Q: What chemical problem does this site pose?

A: The target, an ArsR-family DNA-binding transcriptional regulator from Sphingomonas guangdongensis, presents helices in which hydrophobic side chains lie among charged ones. A binder has to cover the former while accommodating the latter. All structures and changes in binding described here are computed, not measured.

Q: The target sequence is: MVKAAFLSLDRRPTCRYRGTMEVSRAARLFAALGQETRLAAVRALAAADADGLASGRLAALLKVPANTLSAHLGILVGAGLVSSERRGTSIVYRAVPDVRALVSEALFGE

The starting design, a 67-residue minibinder with two helices, is: DDDDDDIEAALIRFLNNLARLLKRLLLDIISSSSSSEDTESKAVQLMRQLRSNRRQAESLLDRFFSN

Backbone model:
């Protein structure tokens, strides 16, 4: 009956392959990257230095409204592609180290 | 650059297609059966599809994140 809850954590690892959780994680990660603004944000953050970028600076670079970008950044953080850190009154975002490796691992599993 | 836009669009299409395929397969596994044989067969099919797309995926990732 509750097929709408499919995206919730599956607490029942049936006798499925070990890769079921990895497949679910990969699907979330690919969906998070499969949007123009989000993909561009990850690329810009991966190209930034280790200090990352404040959301206002990133919104200016991508030429998108800051509140729209904030929603996209939340999705990227939830998918594990981006981390956030409060710096005073600002929030600074960073791509996780080796985003390319993370995507490759999600595709092929290890 | 026009090449960057083509690569970006190709990557977005590729990632969305994979996400849709993975979600559909997960839904089929959960809704159809708890049998380990059915789950293993669907997992093998998925791995075959991922393997056939591996070079394309790695090429797109390298080109998109290269700088």
């Amino acid at each position: 009956m509750v097929k709408a809850a499919f995206l919730s954590l599956d607490r029942r690892p049936t006798c499925r392959y070990r890769g079921t959780m990895e497949v679910s994680r990969a699907a979330r990660l690919f969906a998070a990257l499969g949007q123009e603004t989000r993909l561009a944000a990850v690329r810009a953050l991966a190209a930034a230095d280790a200090d990352g970028l404040a959301s206002g600076r990133l919104a200016a670079l991508l030429k998108v409204p800051a509140n729209t970008l904030s929603a996209h950044l939340g999705i990227l953080v939830g998918a594990g592609l981006v981390s956030s850190e409060r710096r005073g009154t600002s929030i600074v975002y960073r791509a996780v180290p080796d985003v390319r490796a993370l995507v490759s691992e999600a595709l092929f599993g290890e | 650059d026009d090449d960057d836009d083509d690569i970006e669009a190709a990557l977005i299409r590729f990632l969305n297609n994979l996400a849709r395929l993975l979600k559909r397969l997960l839904l089929d596994i959960i809704s159809s059966s708890s049998s380990s044989e059915d789950t293993e067969s669907k997992a093998v099919q998925l791995m075959r599809q991922l393997r056939s797309n591996r070079r394309q995926a790695e090429s797109l990732l390298d080109r998109f994140f290269s700088n």

How does the mutant L15W+S36P+L61N fare?

A: Predicted affinity falls sharply. Originally, binder L15 in the first helix meets target F30 and L33, while L61 in the second meets target R100 and V103. S36 has no steady partner. The mutant cannot be placed reliably, and bulky tryptophan, helix-breaking proline or polar asparagine could each be responsible.

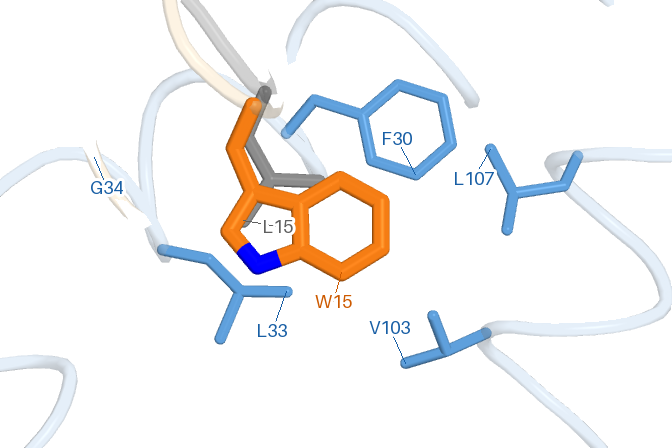
L15W near target F30, L33 and V103, with the old side chain gray, the new one orange and target residues blue. Throughout, dashed lines are the polar contacts of just the one model drawn; the description keeps to bonds found in a majority of the models.

Q: What about L22V+I29V+L50F?

A: It ranks lower than the starting design. Binder L22 nestles among target V23, A26, A27 and F30, I29 grazes target R16, and L50 touches target L107. Valine may be too short for that first patch, but the mutant's position is uncertain and the mutations are not separated.

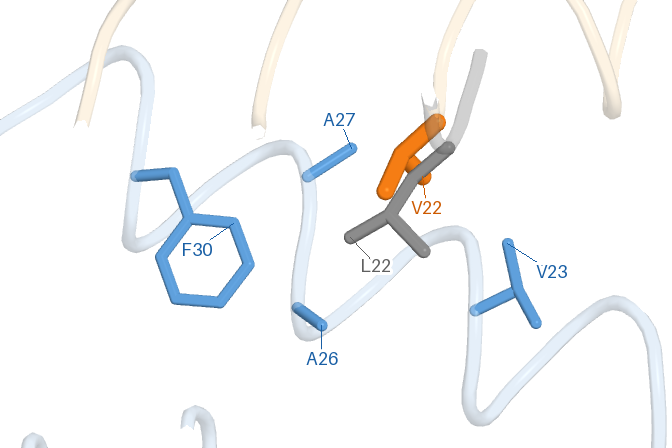
L22V beside target V23, A26, A27 and F30.

Q: And I12N, in the first helix?

A: Predicted affinity decreases. Isoleucine lies across target G34, E36 and L39, whereas asparagine yields no dependable complex. A polar amide is probably a poor cover for this surface.

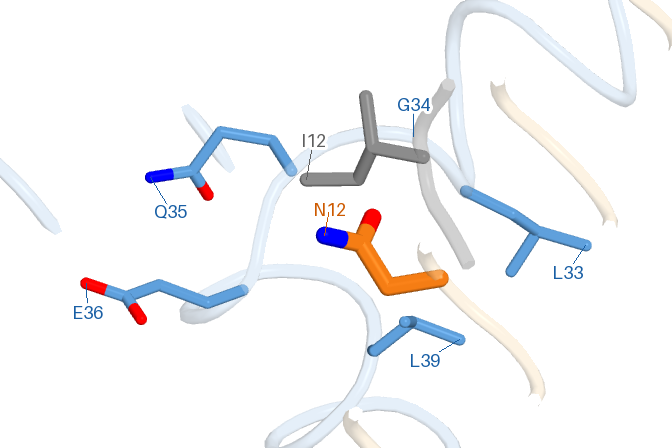
I12N near target G34, E36 and L39.

Q: What does R54L do in the second helix?

A: It is computed to be unfavorable. Arginine rests against target F108, and no clear arrangement emerges with leucine. Arginine's reach or its attraction to aromatic rings may matter, though the contacts do not settle this.

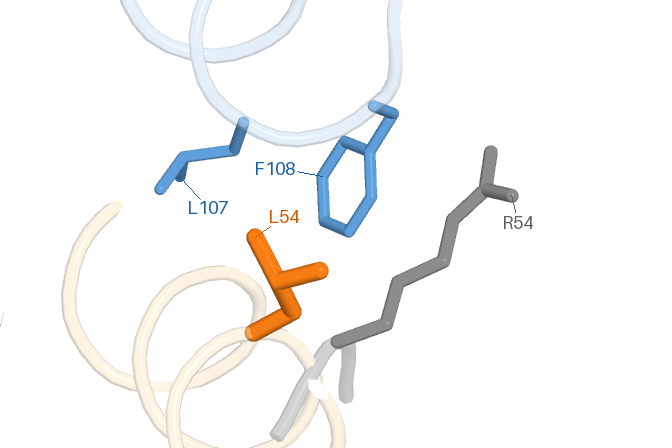
R54L beside target L107 and F108.

Q: How about L61Q?

A: Predicted affinity falls steeply. Leucine's contacts with target R100 and V103 give way to an uncertain placement. This position likely needs a nonpolar side chain, which would also fit the earlier mutant containing L61N.

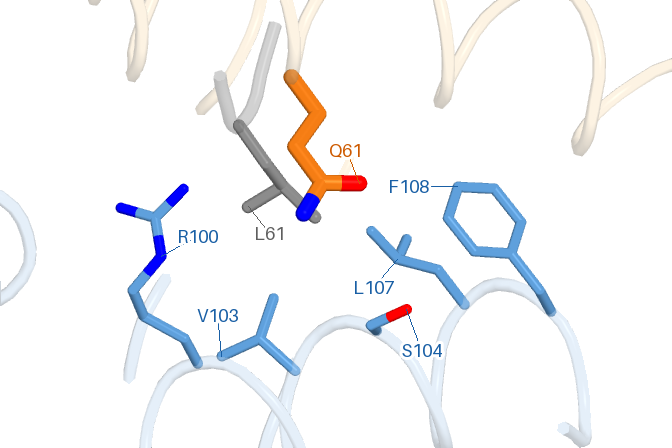
L61Q near target R100, V103 and L107.

Q: What happens with L15F?

A: Predicted affinity rises greatly, making this the best design so far. Phenylalanine keeps leucine's contacts with target F30 and L33 and also reaches V103. The larger ring appears to fill a hydrophobic space between target helices.

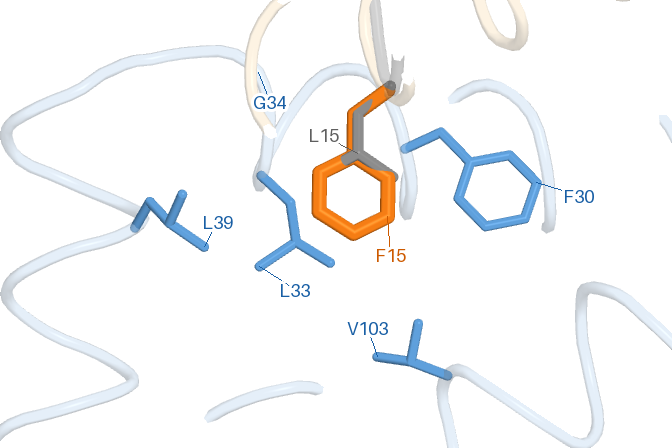
L15F among target F30, L33 and V103.

Q: With L15F carried forward, what does E8R+F15L+R54K give?

A: It ranks far lower. Binder position 15 loses target V103, and R8 sits near the like-charged target R43. K54 trades target F108 for a salt bridge to E110. The binder shifts, and its second helix loses touch with target V2 and L9. Undoing L15F plausibly explains part of the decline.

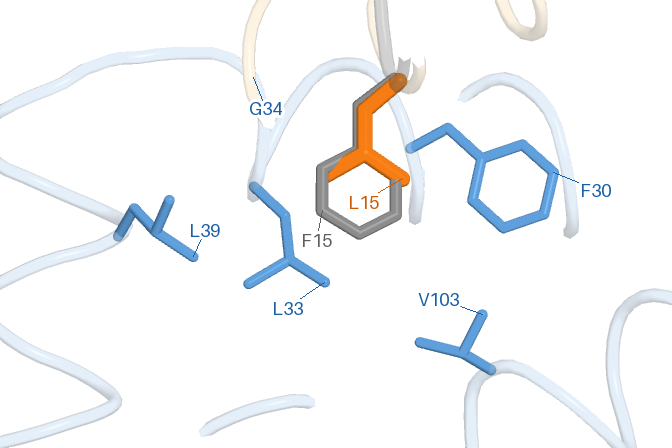
F15L among target F30, L33 and V103.

Q: And L26I+R54S+N67E?

A: There is a large decrease in predicted affinity. Binder I26 retains target V23 and S24 but loses T20, while S54 still touches target F108. E67, at the binder's tail, forms a salt bridge with target R43, but binder D4 loses its own, and contacts with target L9 disappear. No single mutation can be blamed.

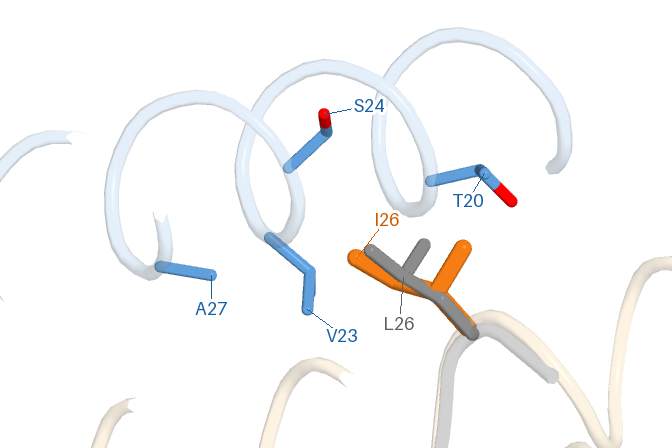
L26I beside target T20, V23 and S24.

Q: What of F65S, late in the second helix?

A: Predicted affinity falls. Phenylalanine spans target V42, R43, V99 and R100, whereas serine only brushes R100. Binder F64 also loses its backbone hydrogen bond to target R43. Serine seems too small and polar to fill this space.

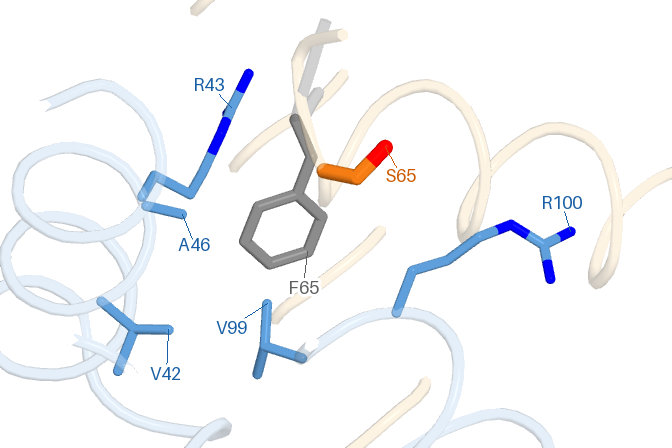
F65S near target V42, R43, V99 and R100.

Q: Next door, how does F64L do?

A: This mutant ranks lower. Leucine still touches target L39 and R43, but the backbone hydrogen bond to R43 goes, as does binder F65's contact with it. A new salt bridge from binder E8 to that arginine does not compensate. The ring may help seat this end of the helix.

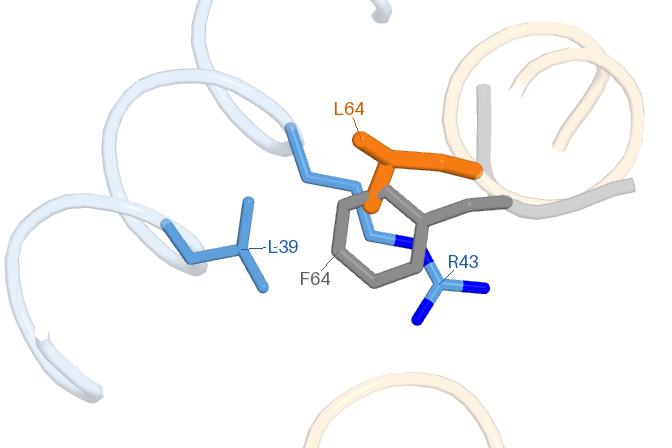
F64L beside target L39 and R43.

Q: And F64K?

A: It is computed to be strongly unfavorable. No trustworthy complex emerges. Lysine would replace the nonpolar ring against target L39 and bring positive charge near target R43, both plausible costs.

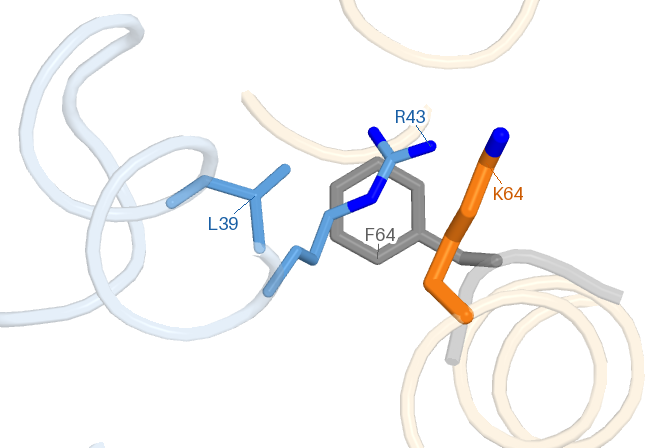
F64K near target L39 and R43.

Q: What about F64Q?

A: Predicted affinity decreases greatly. Glutamine keeps the backbone hydrogen bond to target R43 and adds another hydrogen bond to it, but leaves L39. Binder D4's salt bridge and contacts with target L9 also vanish. Extra hydrogen bonding apparently cannot replace nonpolar coverage here.

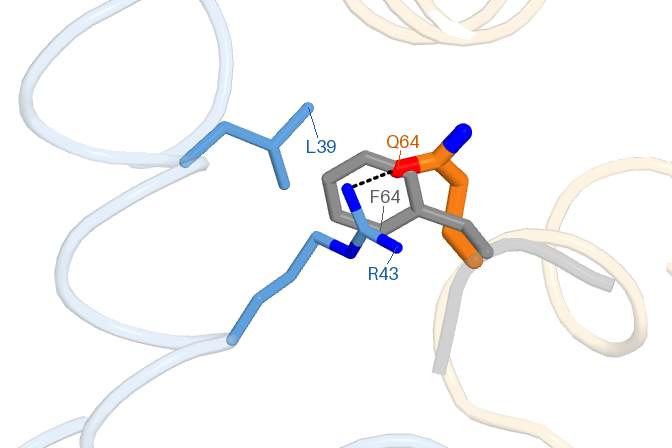
F64Q beside target L39 and R43.

Q: How does F15Y+L61F+F64E compare?

A: It ranks far below the best design so far, with no reliable placement. Tyrosine would bring a hydroxyl toward target F30, L33 and V103, F61 would add bulk near that valine, and glutamate would put charge by target L39. Their separate costs are unknown.

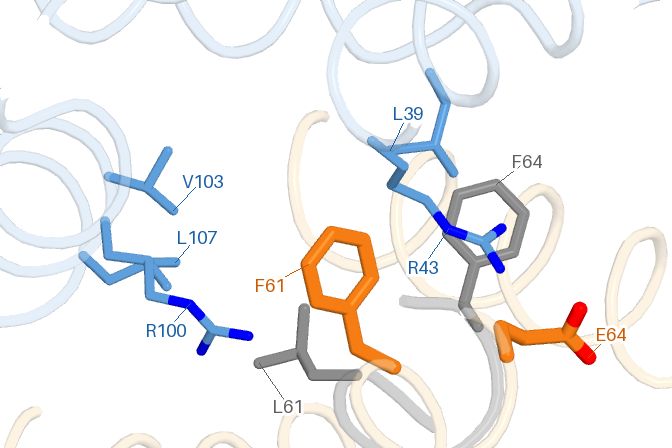
F64E and L61F near target L39, R43, R100 and V103.

Q: What comes of D4I+L25I+N67M?

A: Predicted affinity increases, and this becomes the best design so far. Binder I4 replaces a salt bridge to target R43 with nonpolar contact, and M67 makes a backbone hydrogen bond to the same arginine. Position 25 loses target A5, while the binder's second helix gains target M1 and F6. Covering the arginine's hydrocarbon stem may help, but the credit belongs to the group.

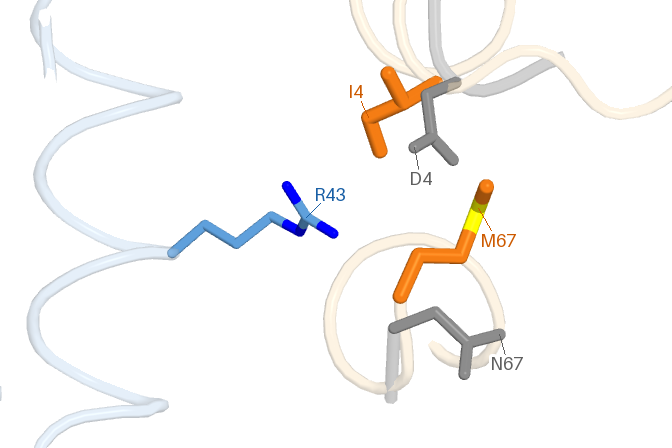
D4I and N67M around target R43.

Q: Keeping those mutations, what does I29M do?

A: Predicted affinity rises, so I29M joins the best design so far. Isoleucine, late in the first helix, touches target S8, whereas methionine reaches L9, G19, T20 and V23. Binder L22 and I25 gain target F6, although a few other contacts lapse. The longer, flexible side chain probably fits this recess better.

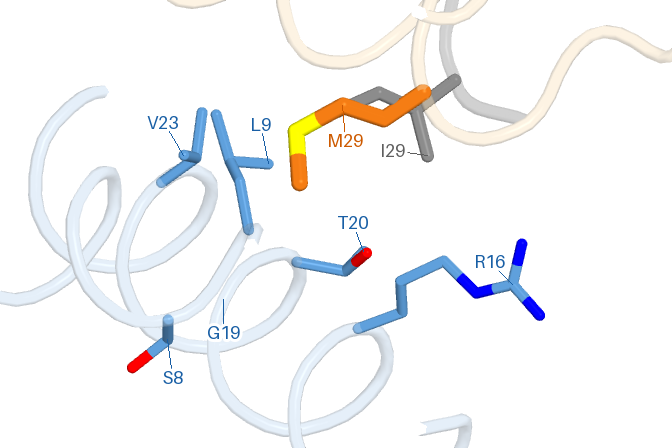
I29M among target S8, L9, G19, T20 and V23.

Q: And F64Y?

A: It is computed to be unfavorable. Tyrosine preserves the contacts with target L39 and R43, including the backbone hydrogen bond, so local contacts do not explain the result. Farther away, binder I25, M29 and M47 lose target F6, L9 and K3, respectively.

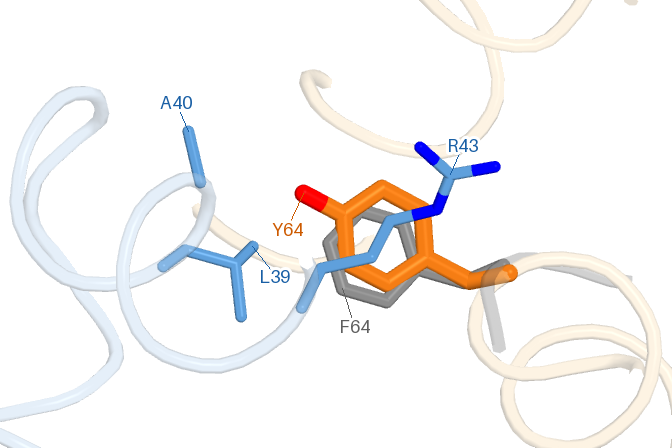
F64Y beside target L39, A40 and R43.

Q: Which design ranks highest overall?

A: The one carrying D4I+L15F+L25I+I29M+N67M. It ranks far above the start and has a confidently predicted interface.

Its sequence is: DDDIDDIEAALIRFFNNLARLLKRILLDMISSSSSSEDTESKAVQLMRQLRSNRRQAESLLDRFFSM

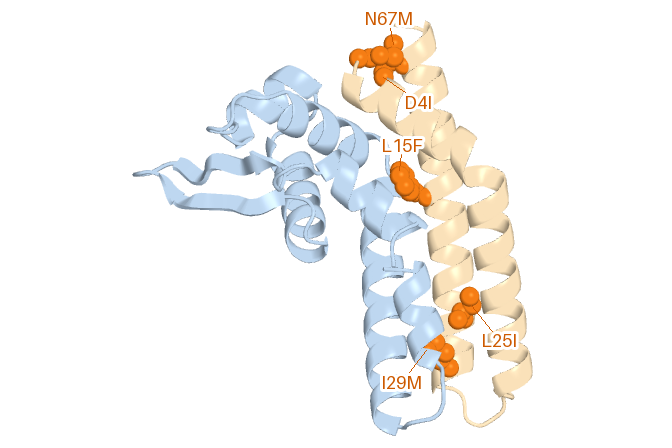
The final complex, with the target pale blue, the binder pale orange and side chains differing from the start as orange spheres.

Q: What does this target want from a binder?

A: The predictions favor broad hydrophobic coverage. On the binder's first helix, that means I12 against target G34 and L39, F15 reaching target F30, L33 and V103, and M29 by target L9 and V23. Binder L22 and L26 extend this face, though they are changed only alongside other mutations.

On the second helix, they favor R54 against target F108, nonpolar L61 by target V103, and phenylalanines at 64 and 65 around target R43. Binder E58 and D62 form salt bridges with target R100 in the final model, but their worth is untested. Binder I4, I25 and M67 are favored as a set.

The predictions argue against polar replacements at binder positions 12, 61, 64 and 65, leucine at 54, and even leucine or tyrosine at 64. They also give little support for sacrificing nonpolar contact merely to gain a hydrogen bond or salt bridge.